# Shaping an antibody around a lysine on a Thoeris anti-defense protein

A lysine sits on a loop just past a helix in our target, a Thoeris anti-defense 2-like domain-containing protein. Both chains of the starting antibody Fv reach it.

Target sequence: MNIGEAIQALKSGKRVTREGWNGRGMFLILAGGYKVKKADLRAGGPINAEFLESRGLEEMEILPHIDMWTVNAHGRQAYLPGWLASQTDMLSEDWMIVE

Starting antibody: VH: EVQLVQSGAEVKKPGASVKVSCKASGYTFTSEFSYWVRQAPGQGLEWIGEIFPSVNLKNFNEKFKSRATLTVDTSTSTAYLELSSLRSEDTAVYYCARNSMPDYWGQGTLVTVSS VL: DIQMTQSPSSLSASVGDRVTITCKASQNFYNNLAWFQQKPGKAPKGLIRSASTLLSGVPSRFSGSGSGTDFTLTISSLQPEDFATYYCQQNSNTSSTFGQGTKVEIK

Structure prediction before any mutation:
């Protein structure tokens, strides 16, 4: 698949990977696209109920974004919130749905 | 503007096959899953399978895998479900939908299997 | 295979009531859970995807929550047009499963 097809598979709720990532258990997922109510925000967080109150907001939107299940610098499985696509990733045609 | 238009009702005898069509418009057909569900009279929704046309990827409910065939005609933006070796319990309304978390549905196709 | 079990199988409620429907998965899966409404003789209509994301054109009285194996659809103030059967749906990379449905009847 090309990147366009991979994005559409993500929008179908599928996890996608590149051929070279699949052997390392790395993949992308689509996340976000929901609202969080002021009352549900953790006290003391960087965006909290007091911040929303100061802006006259009862809720905030978590925008759709792509996250990555990856391997950290210590060789352990890790979750990366917010995948940064390289030009090579965007132009690759070896995208596939994780089996 | 997204539309899925299904073929008309079918009456079949046990042991026959049926082929239901689903013509898509208003979106890039080859880059979306075509998703198939059925509903027997008075029963719930039952997933049959799905197809992603651009890479010919197919996933099936194991219950149907031996009898269901999913194909596409990309020149007409049409998805097809064929179900073989029909039994009376295959009497149902068959739906196509766009996406594996479906947002647009066809109108349904009644398939009646009776002797 | 992941089985989806809805509760209750049916309920009766009055206009204005808060209605809660639950869906339980037989095992943990990613939050690819959707909710659908179906009226007699009609195709299903999507309400919620990804456990909590309200679809376009769906009234704000509908909401979804949950994660892991336990998911909830809530109708905050039941309306006469909400008389229908509701289904949850999970979608994994290779399979998909519907709950058995919950029929909501208006008194």
């Amino acid at each position: 698949m090309n990147i366009g097809e991979a994005i559409q598979a993500l929008k179908s709720g599928k996890r996608v990977t590149r051929e070279g990532w699949n052997g390392r258990g790395m993949f992308l997922i689509l996340a976000g696209g929901y609202k969080v109510k002021k009352a549900d925000l953790r006290a003391g967080g960087p965006i909290n109920a007091e911040f929303l109150e100061s802006r006259g907001l009862e809720e905030m939107e978590i925008l759709p974004h792509i996250d990555m299940w990856t391997v950290n610098a210590h060789g352990r499985q890790a979750y990366l919130p917010g995948w940064l696509a390289s030009q090579t990733d965007m132009l690759s045609e070896d995208w596939m749905i994780v089996e | 503007e997204v539309q899925l238009v299904q073929s008309g009702a079918e009456v079949k005898k046990p042991g026959a096959s049926v082929k239901v069509s689903c013509k898509a418009s208003g979106y890039t057909f080859t880059s979306e899953f075509s998703y198939w569900v059925r509903q027997a009279p008075g029963q719930g929704l039952e997933w049959i399978g799905e197809i992603f046309p651009s890479v010919n990827l197919k996933n099936f409910n194991e219950k149907f895998k031996s009898r269901a065939t999913l194909t596409v005609d990309t020149s007409t933006s049409t998805a097809y479900l064929e179900l073989s070796s029909l039994r009376s319990e295959d009497t149902a309304v068959y739906y196509c939908a766009r996406n594996s978390m479906p947002d647009y549905w066809g109108q349904g196709t009644l398939v009646t299997v009776s002797s | 295979d992941i089985q989806m079990t809805q509760s209750p199988s049916s309920l009766s409620a009055s206009v204005g009531d808060r209605v809660t429907i639950t869906c339980k998965a037989s095992q943990n899966f990613y939050n690819n859970l959707a909710w659908f409404q179906q009226k007699p003789g009609k195709a299903p209509k999507g309400l919620i995807r990804s456990a909590s994301t309200l679809l376009s054109g769906v009234p704000s009285r509908f909401s979804g929550s949950g994660s892991g194996t336990d998911f909830t659809l809530t109708i905050s103030s039941l309306q006469p047009e909400d008389f229908a059967t509701y289904y949850c749906q999970q979608n994994s990379n290779t399979s998909s499963t519907f709950g058995q449905g919950t029929k909501v009847e208006i008194k």

All structures and outcomes here are computed rather than measured, so the effects on binding may not hold. Numbering runs sequentially along each chain. Residues marked heavy or light are the antibody's, and the residues they contact are the target's. Each candidate is built on, and compared with, the best design so far.

## Light Thr94Ser

Problem: Light Thr94, in CDR-L3, has no lasting target contact. What does removing its methyl group do?

Solution: Predicted affinity is about the same. Serine makes no lasting contact either, so the methyl probably matters little. The starting design stays.

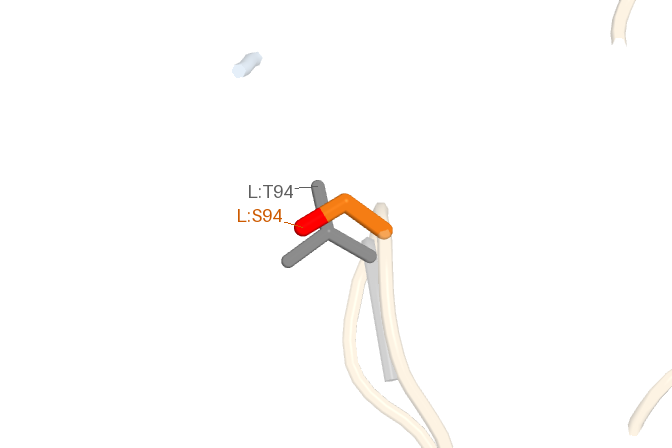
Light Thr94Ser, with the old side chain gray and the new one orange; target residues, blue in these close-ups, are too distant to appear. In every panel, a dashed line is a polar contact in that particular model; the text counts only contacts that most of the models share.

## Light Arg49Lys + Asn91Thr

Problem: Light Arg49, in the framework, has no stable contact here, while light Asn91 hydrogen-bonds to Lys14 and the Ser12 backbone. How do lysine and threonine compare?

Solution: The modelled interaction holds level, and neither swap is kept. Light Lys49 finds no regular partner, and light Thr91 only grazes Ser12 and Lys14. A new bond from the heavy Ser100 backbone to Ser12 may offset the loss.

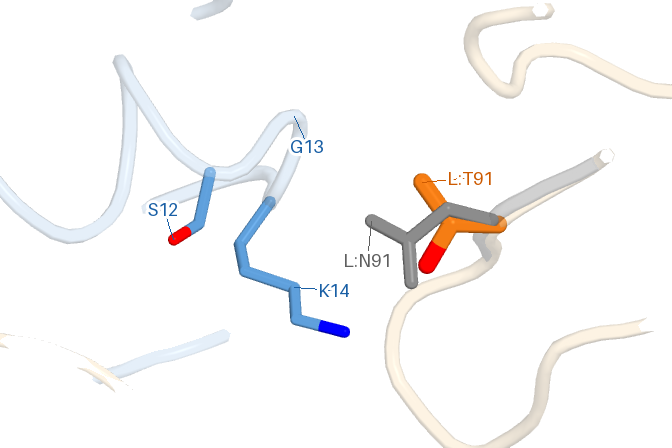
Light Asn91Thr beside target Ser12, Gly13 and Lys14.

## Heavy Asn99Lys

Problem: Heavy Asn99, in CDR-H3, rests against Ser12 and hydrogen-bonds to it and to the Lys11 backbone. What happens with lysine?

Solution: The swap is predicted to weaken binding sharply and is dropped. The candidate has no reliable placement, so its contacts are unknown. A long, charged side chain may be unable to replace a compact amide that both donates and accepts hydrogen bonds.

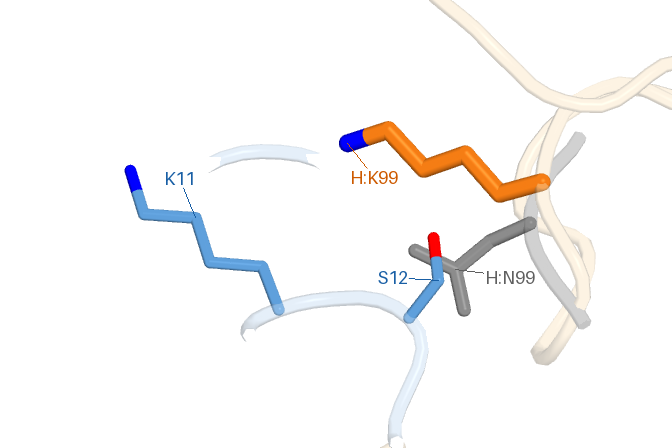
Heavy Asn99Lys with target Lys11 and Ser12.

## Heavy Ser31Thr

Problem: Heavy Ser31, in CDR-H1, just brushes Glu5 and Gln8 on the helix. Does an added methyl matter?

Solution: Predicted affinity is higher, and this becomes the best design so far. Threonine settles against Gln8. That closer fit may outweigh the packing lost between heavy Phe52 and Met1 and between heavy Ser54 and Glu5.

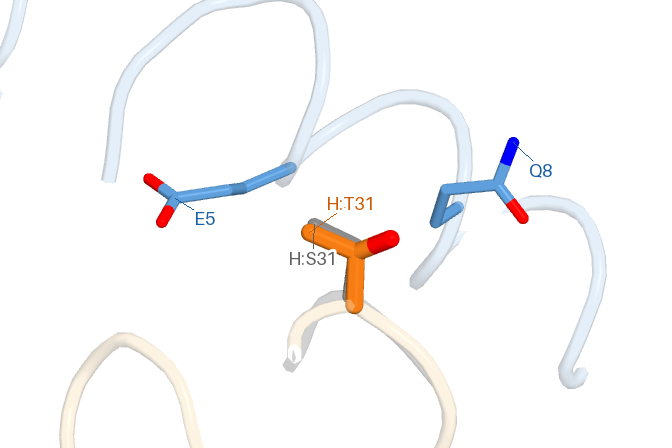
Heavy Ser31Thr near target Glu5 and Gln8.

## Light Ser52Tyr

Problem: Light Ser52, in CDR-L2, makes no consistent contact. What does a large aromatic ring do here?

Solution: The modelled interaction gets stronger, so the swap joins heavy Thr31. The ring lies against Tyr34, probably burying surface that serine cannot reach. Heavy Ser100 also gains packing and a hydrogen bond with Ser12.

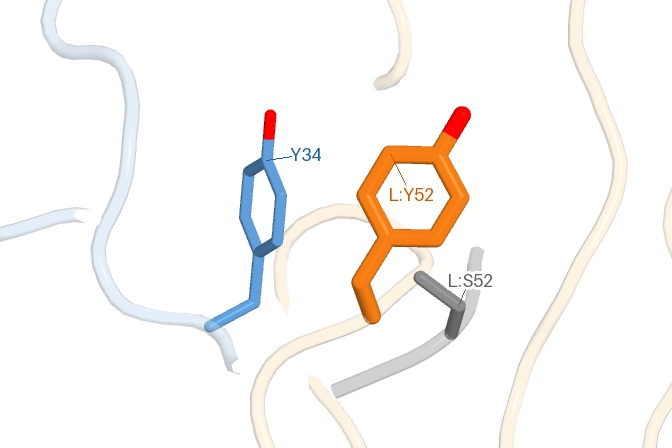
Light Ser52Tyr with target Tyr34.

## Heavy Phe52Ile + light Thr53Glu

Problem: Heavy Phe52 leans on Glu5 and Gln8, while light Thr53 touches Gly33 and hydrogen-bonds to its backbone. How do isoleucine and glutamate fare?

Solution: The pair is expected to hurt badly and is discarded. No dependable arrangement of the complex emerges. Losing the ring or putting a charge against the target backbone could be responsible, but neither is tested alone.

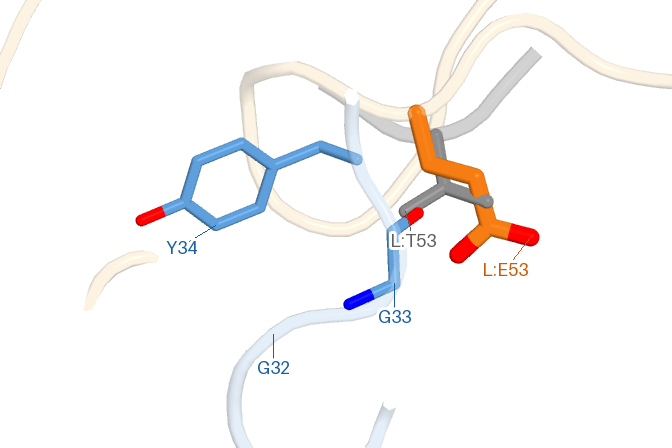
Light Thr53Glu alongside target Gly32, Gly33 and Tyr34.

## Heavy Phe33Tyr

Problem: Heavy Phe33, in CDR-H1, sits against Ser12, Lys14 and Ile97. What does a hydroxyl on the ring change?

Solution: Predicted affinity hardly moves, and phenylalanine stays. Tyrosine keeps Ser12 and Lys14, loses Ile97 and adds no hydrogen bond. Either ring seems to serve.

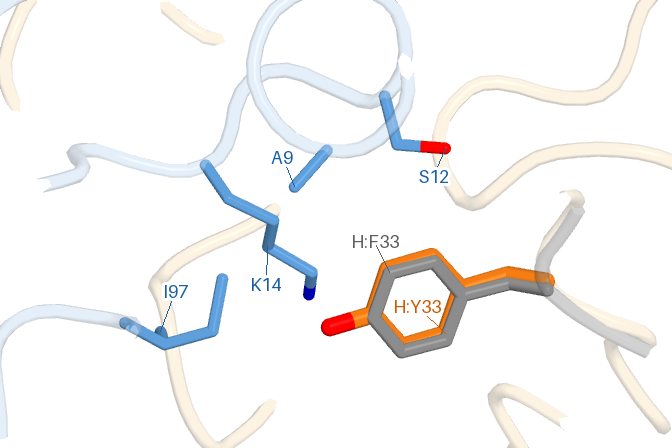
Heavy Phe33Tyr among target Ala9, Ser12, Lys14 and Ile97.

## Heavy Asn99Trp

Problem: Heavy Asn99 bonds to Ser12 and the Lys11 backbone. What if it becomes tryptophan?

Solution: The modelled interaction gets much weaker, so asparagine remains. Tryptophan bonds to Ser12 only through its own backbone, the Lys11 bond disappears, and heavy Thr31 and Phe52 leave Gln8. Together with the lysine result, this suggests a spot suited to a small polar group.

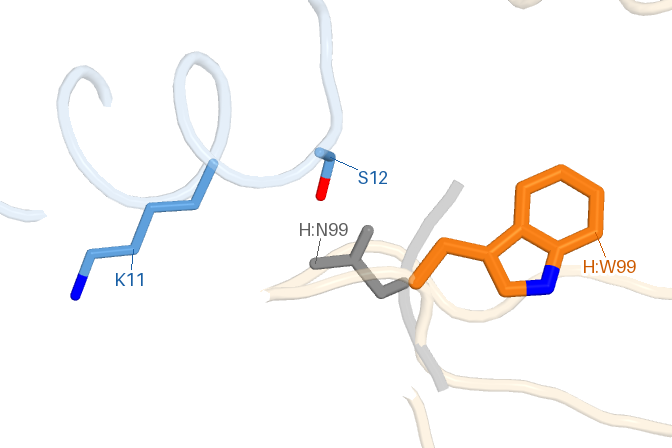
Heavy Asn99Trp with target Lys11 and Ser12.

## Heavy Ser100Thr

Problem: Heavy Ser100 nestles against Ser12 and bonds to it through its own backbone. How does a branched side chain behave?

Solution: This swap is predicted to weaken binding and is set aside. Threonine instead bonds to the Ser12 backbone and touches Lys14. The branch may disturb a close fit, though the contacts alone do not explain the decline.

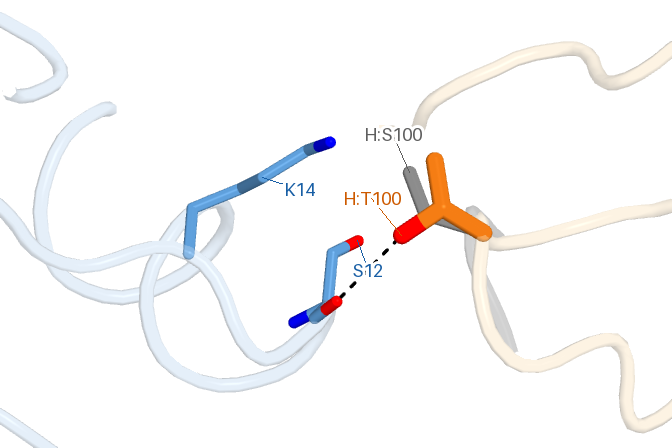
Heavy Ser100Thr beside target Ser12 and Lys14.

## Heavy Ser54Pro + Ser100Gly

Problem: Heavy Ser54, in CDR-H2, hydrogen-bonds to Glu5, and heavy Ser100 holds Ser12. What follows when both serines go?

Solution: Predicted affinity is lower, and both serines stay. Proline touches Glu5 but cannot donate a hydrogen bond, glycine scarcely reaches Ser12, and heavy Asn99 loses its Lys11 bond. Either swap could contribute.

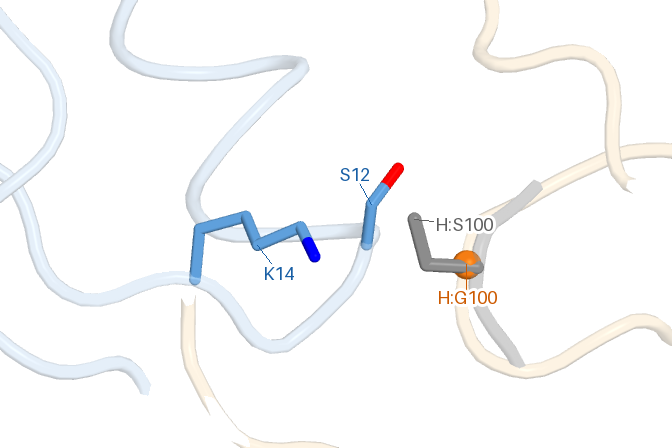
Heavy Ser100Gly near target Ser12 and Lys14.

## Heavy Ser100Ala

Problem: Heavy Ser100 meets Ser12 through packing and a backbone bond. What does removing only its hydroxyl do?

Solution: The swap is expected to make little difference and is not adopted. Alanine preserves the backbone bond, and light Tyr30 gains a hydrogen bond to Arg15. Given the threonine result, small size seems more important here than a hydroxyl.

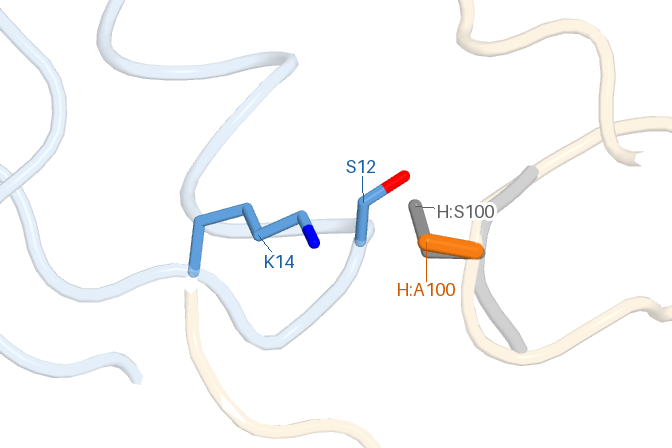
Heavy Ser100Ala with target Ser12 and Lys14.

## Heavy Glu50Asp

Problem: Heavy Glu50, in CDR-H2, forms a salt bridge with Lys14. How does a shorter acid compare?

Solution: Shortening it is expected to hurt, so glutamate is retained. The salt bridge survives, but heavy Ser100 no longer packs against Ser12. Aspartate may reach the lysine only at some cost to the surrounding fit.

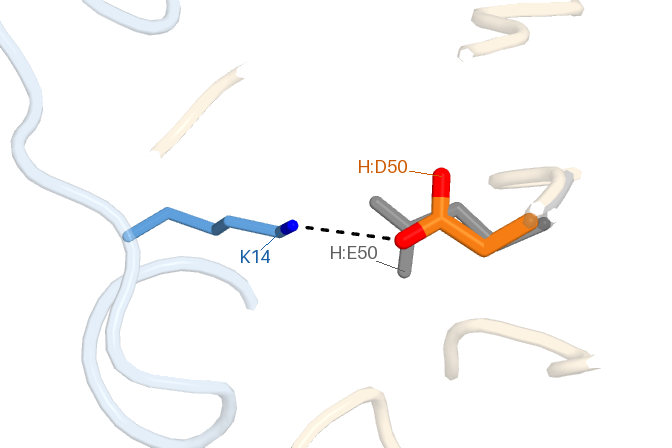
Heavy Glu50Asp with target Lys14.

## Heavy Val55Met + light Asn93Val

Problem: Heavy Val55 touches Met1. Light Asn93, in CDR-L3, contacts Lys14, Arg15, Ile97 and Val98, bonding to Lys14 through its own backbone and to the backbones of Arg15 and Val98. What do methionine and valine bring?

Solution: Predicted affinity is far lower, and the pair is abandoned. The model cannot place this candidate with confidence. Valine lacks asparagine's hydrogen-bonding amide, a plausible cause, although the methionine may share the blame.

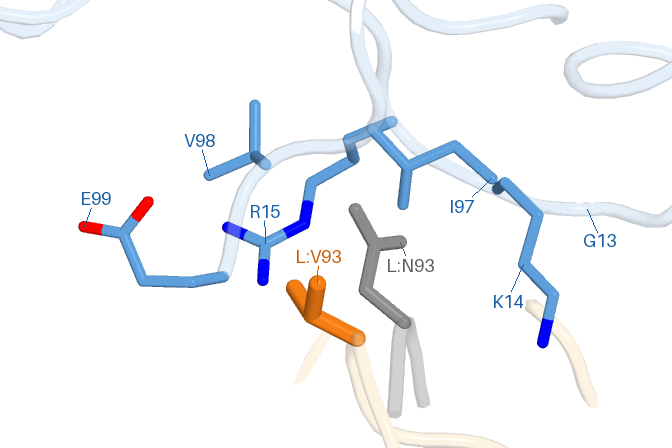
Light Asn93Val, laid onto the earlier design's pose, near target Lys14, Arg15, Ile97 and Val98.

## Heavy Ser54Ile + light Arg49Leu

Problem: Heavy Ser54 bonds to Glu5, and light Arg49 now bonds to the Lys11 backbone. What happens when both turn hydrophobic?

Solution: The modelled interaction gets considerably weaker, and neither swap carries forward. Isoleucine merely touches Glu5, leucine has no lasting contact, and heavy Phe52 shifts from Glu5 and Gln8 to Ala9 and Ile97. The lost hydrogen bonds probably matter, but the swaps' effects cannot be separated.

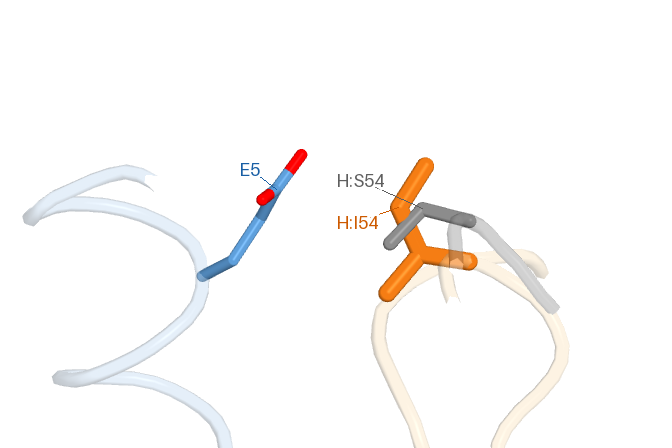
Heavy Ser54Ile beside target Glu5.

## Heavy Phe33Tyr + light Asn32Met

Problem: Heavy Phe33 contacts Ser12, Lys14 and Ile97. Light Asn32, in CDR-L1, touches Gly13 and bonds to its backbone. How do tyrosine and methionine work together?

Solution: The pair is predicted to strengthen binding, and both swaps are kept. Tyrosine trades Ile97 for Ala9. Methionine gives up the hydrogen bond but spans Gly13 and Ile29. Since the tyrosine alone changed little, methionine's hydrophobic reach is the likelier source of the gain, though the two may cooperate.

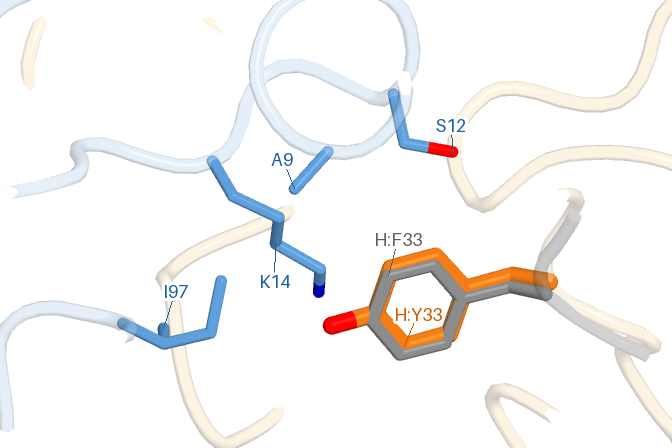
Heavy Phe33Tyr among target Ala9, Ser12, Lys14 and Ile97.

## The resulting design

The best design overall carries heavy Ser31Thr + Phe33Tyr and light Asn32Met + Ser52Tyr. Its predicted affinity is much higher than the starting antibody's, with moderate confidence in the modelled interface.

Final antibody: VH: EVQLVQSGAEVKKPGASVKVSCKASGYTFTTEYSYWVRQAPGQGLEWIGEIFPSVNLKNFNEKFKSRATLTVDTSTSTAYLELSSLRSEDTAVYYCARNSMPDYWGQGTLVTVSS VL: DIQMTQSPSSLSASVGDRVTITCKASQNFYNMLAWFQQKPGKAPKGLIRSAYTLLSGVPSRFSGSGSGTDFTLTISSLQPEDFATYYCQQNSNTSSTFGQGTKVEIK

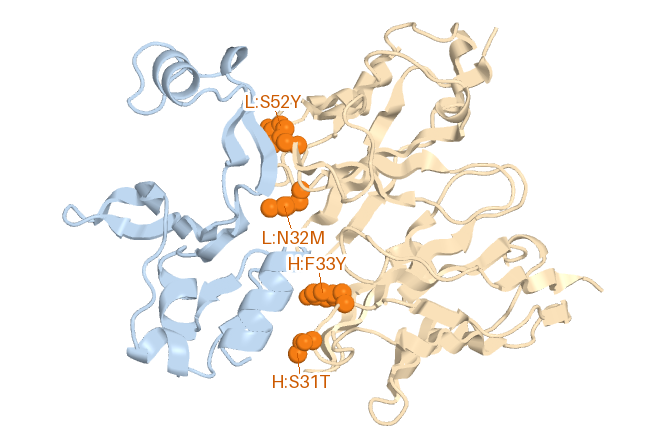
The whole final complex, with the target pale blue, the antibody pale orange and side chains that differ from the start as orange spheres.

## What this target wants from a binder

The predictions favor a closely fitted polar center around target Lys11, Ser12 and Lys14. That means asparagine at heavy 99, serine or alanine at heavy 100, and glutamate at heavy 50, with either phenylalanine or tyrosine at heavy 33.

Around that center, they favor added packing: heavy Thr31 against Gln8, light Tyr52 against Tyr34 and probably light Met32 against Ile29. Heavy Phe52 and Ser54 and light Thr53 and Asn93 also look worth preserving, although that evidence comes only from paired swaps.

The predictions argue against long or bulky side chains at heavy 99, branching at heavy 100 and a shorter acid at heavy 50. More tentatively, they discourage replacing the hydrogen-bond partners of target Glu5, Arg15 and Val98 with hydrophobic side chains.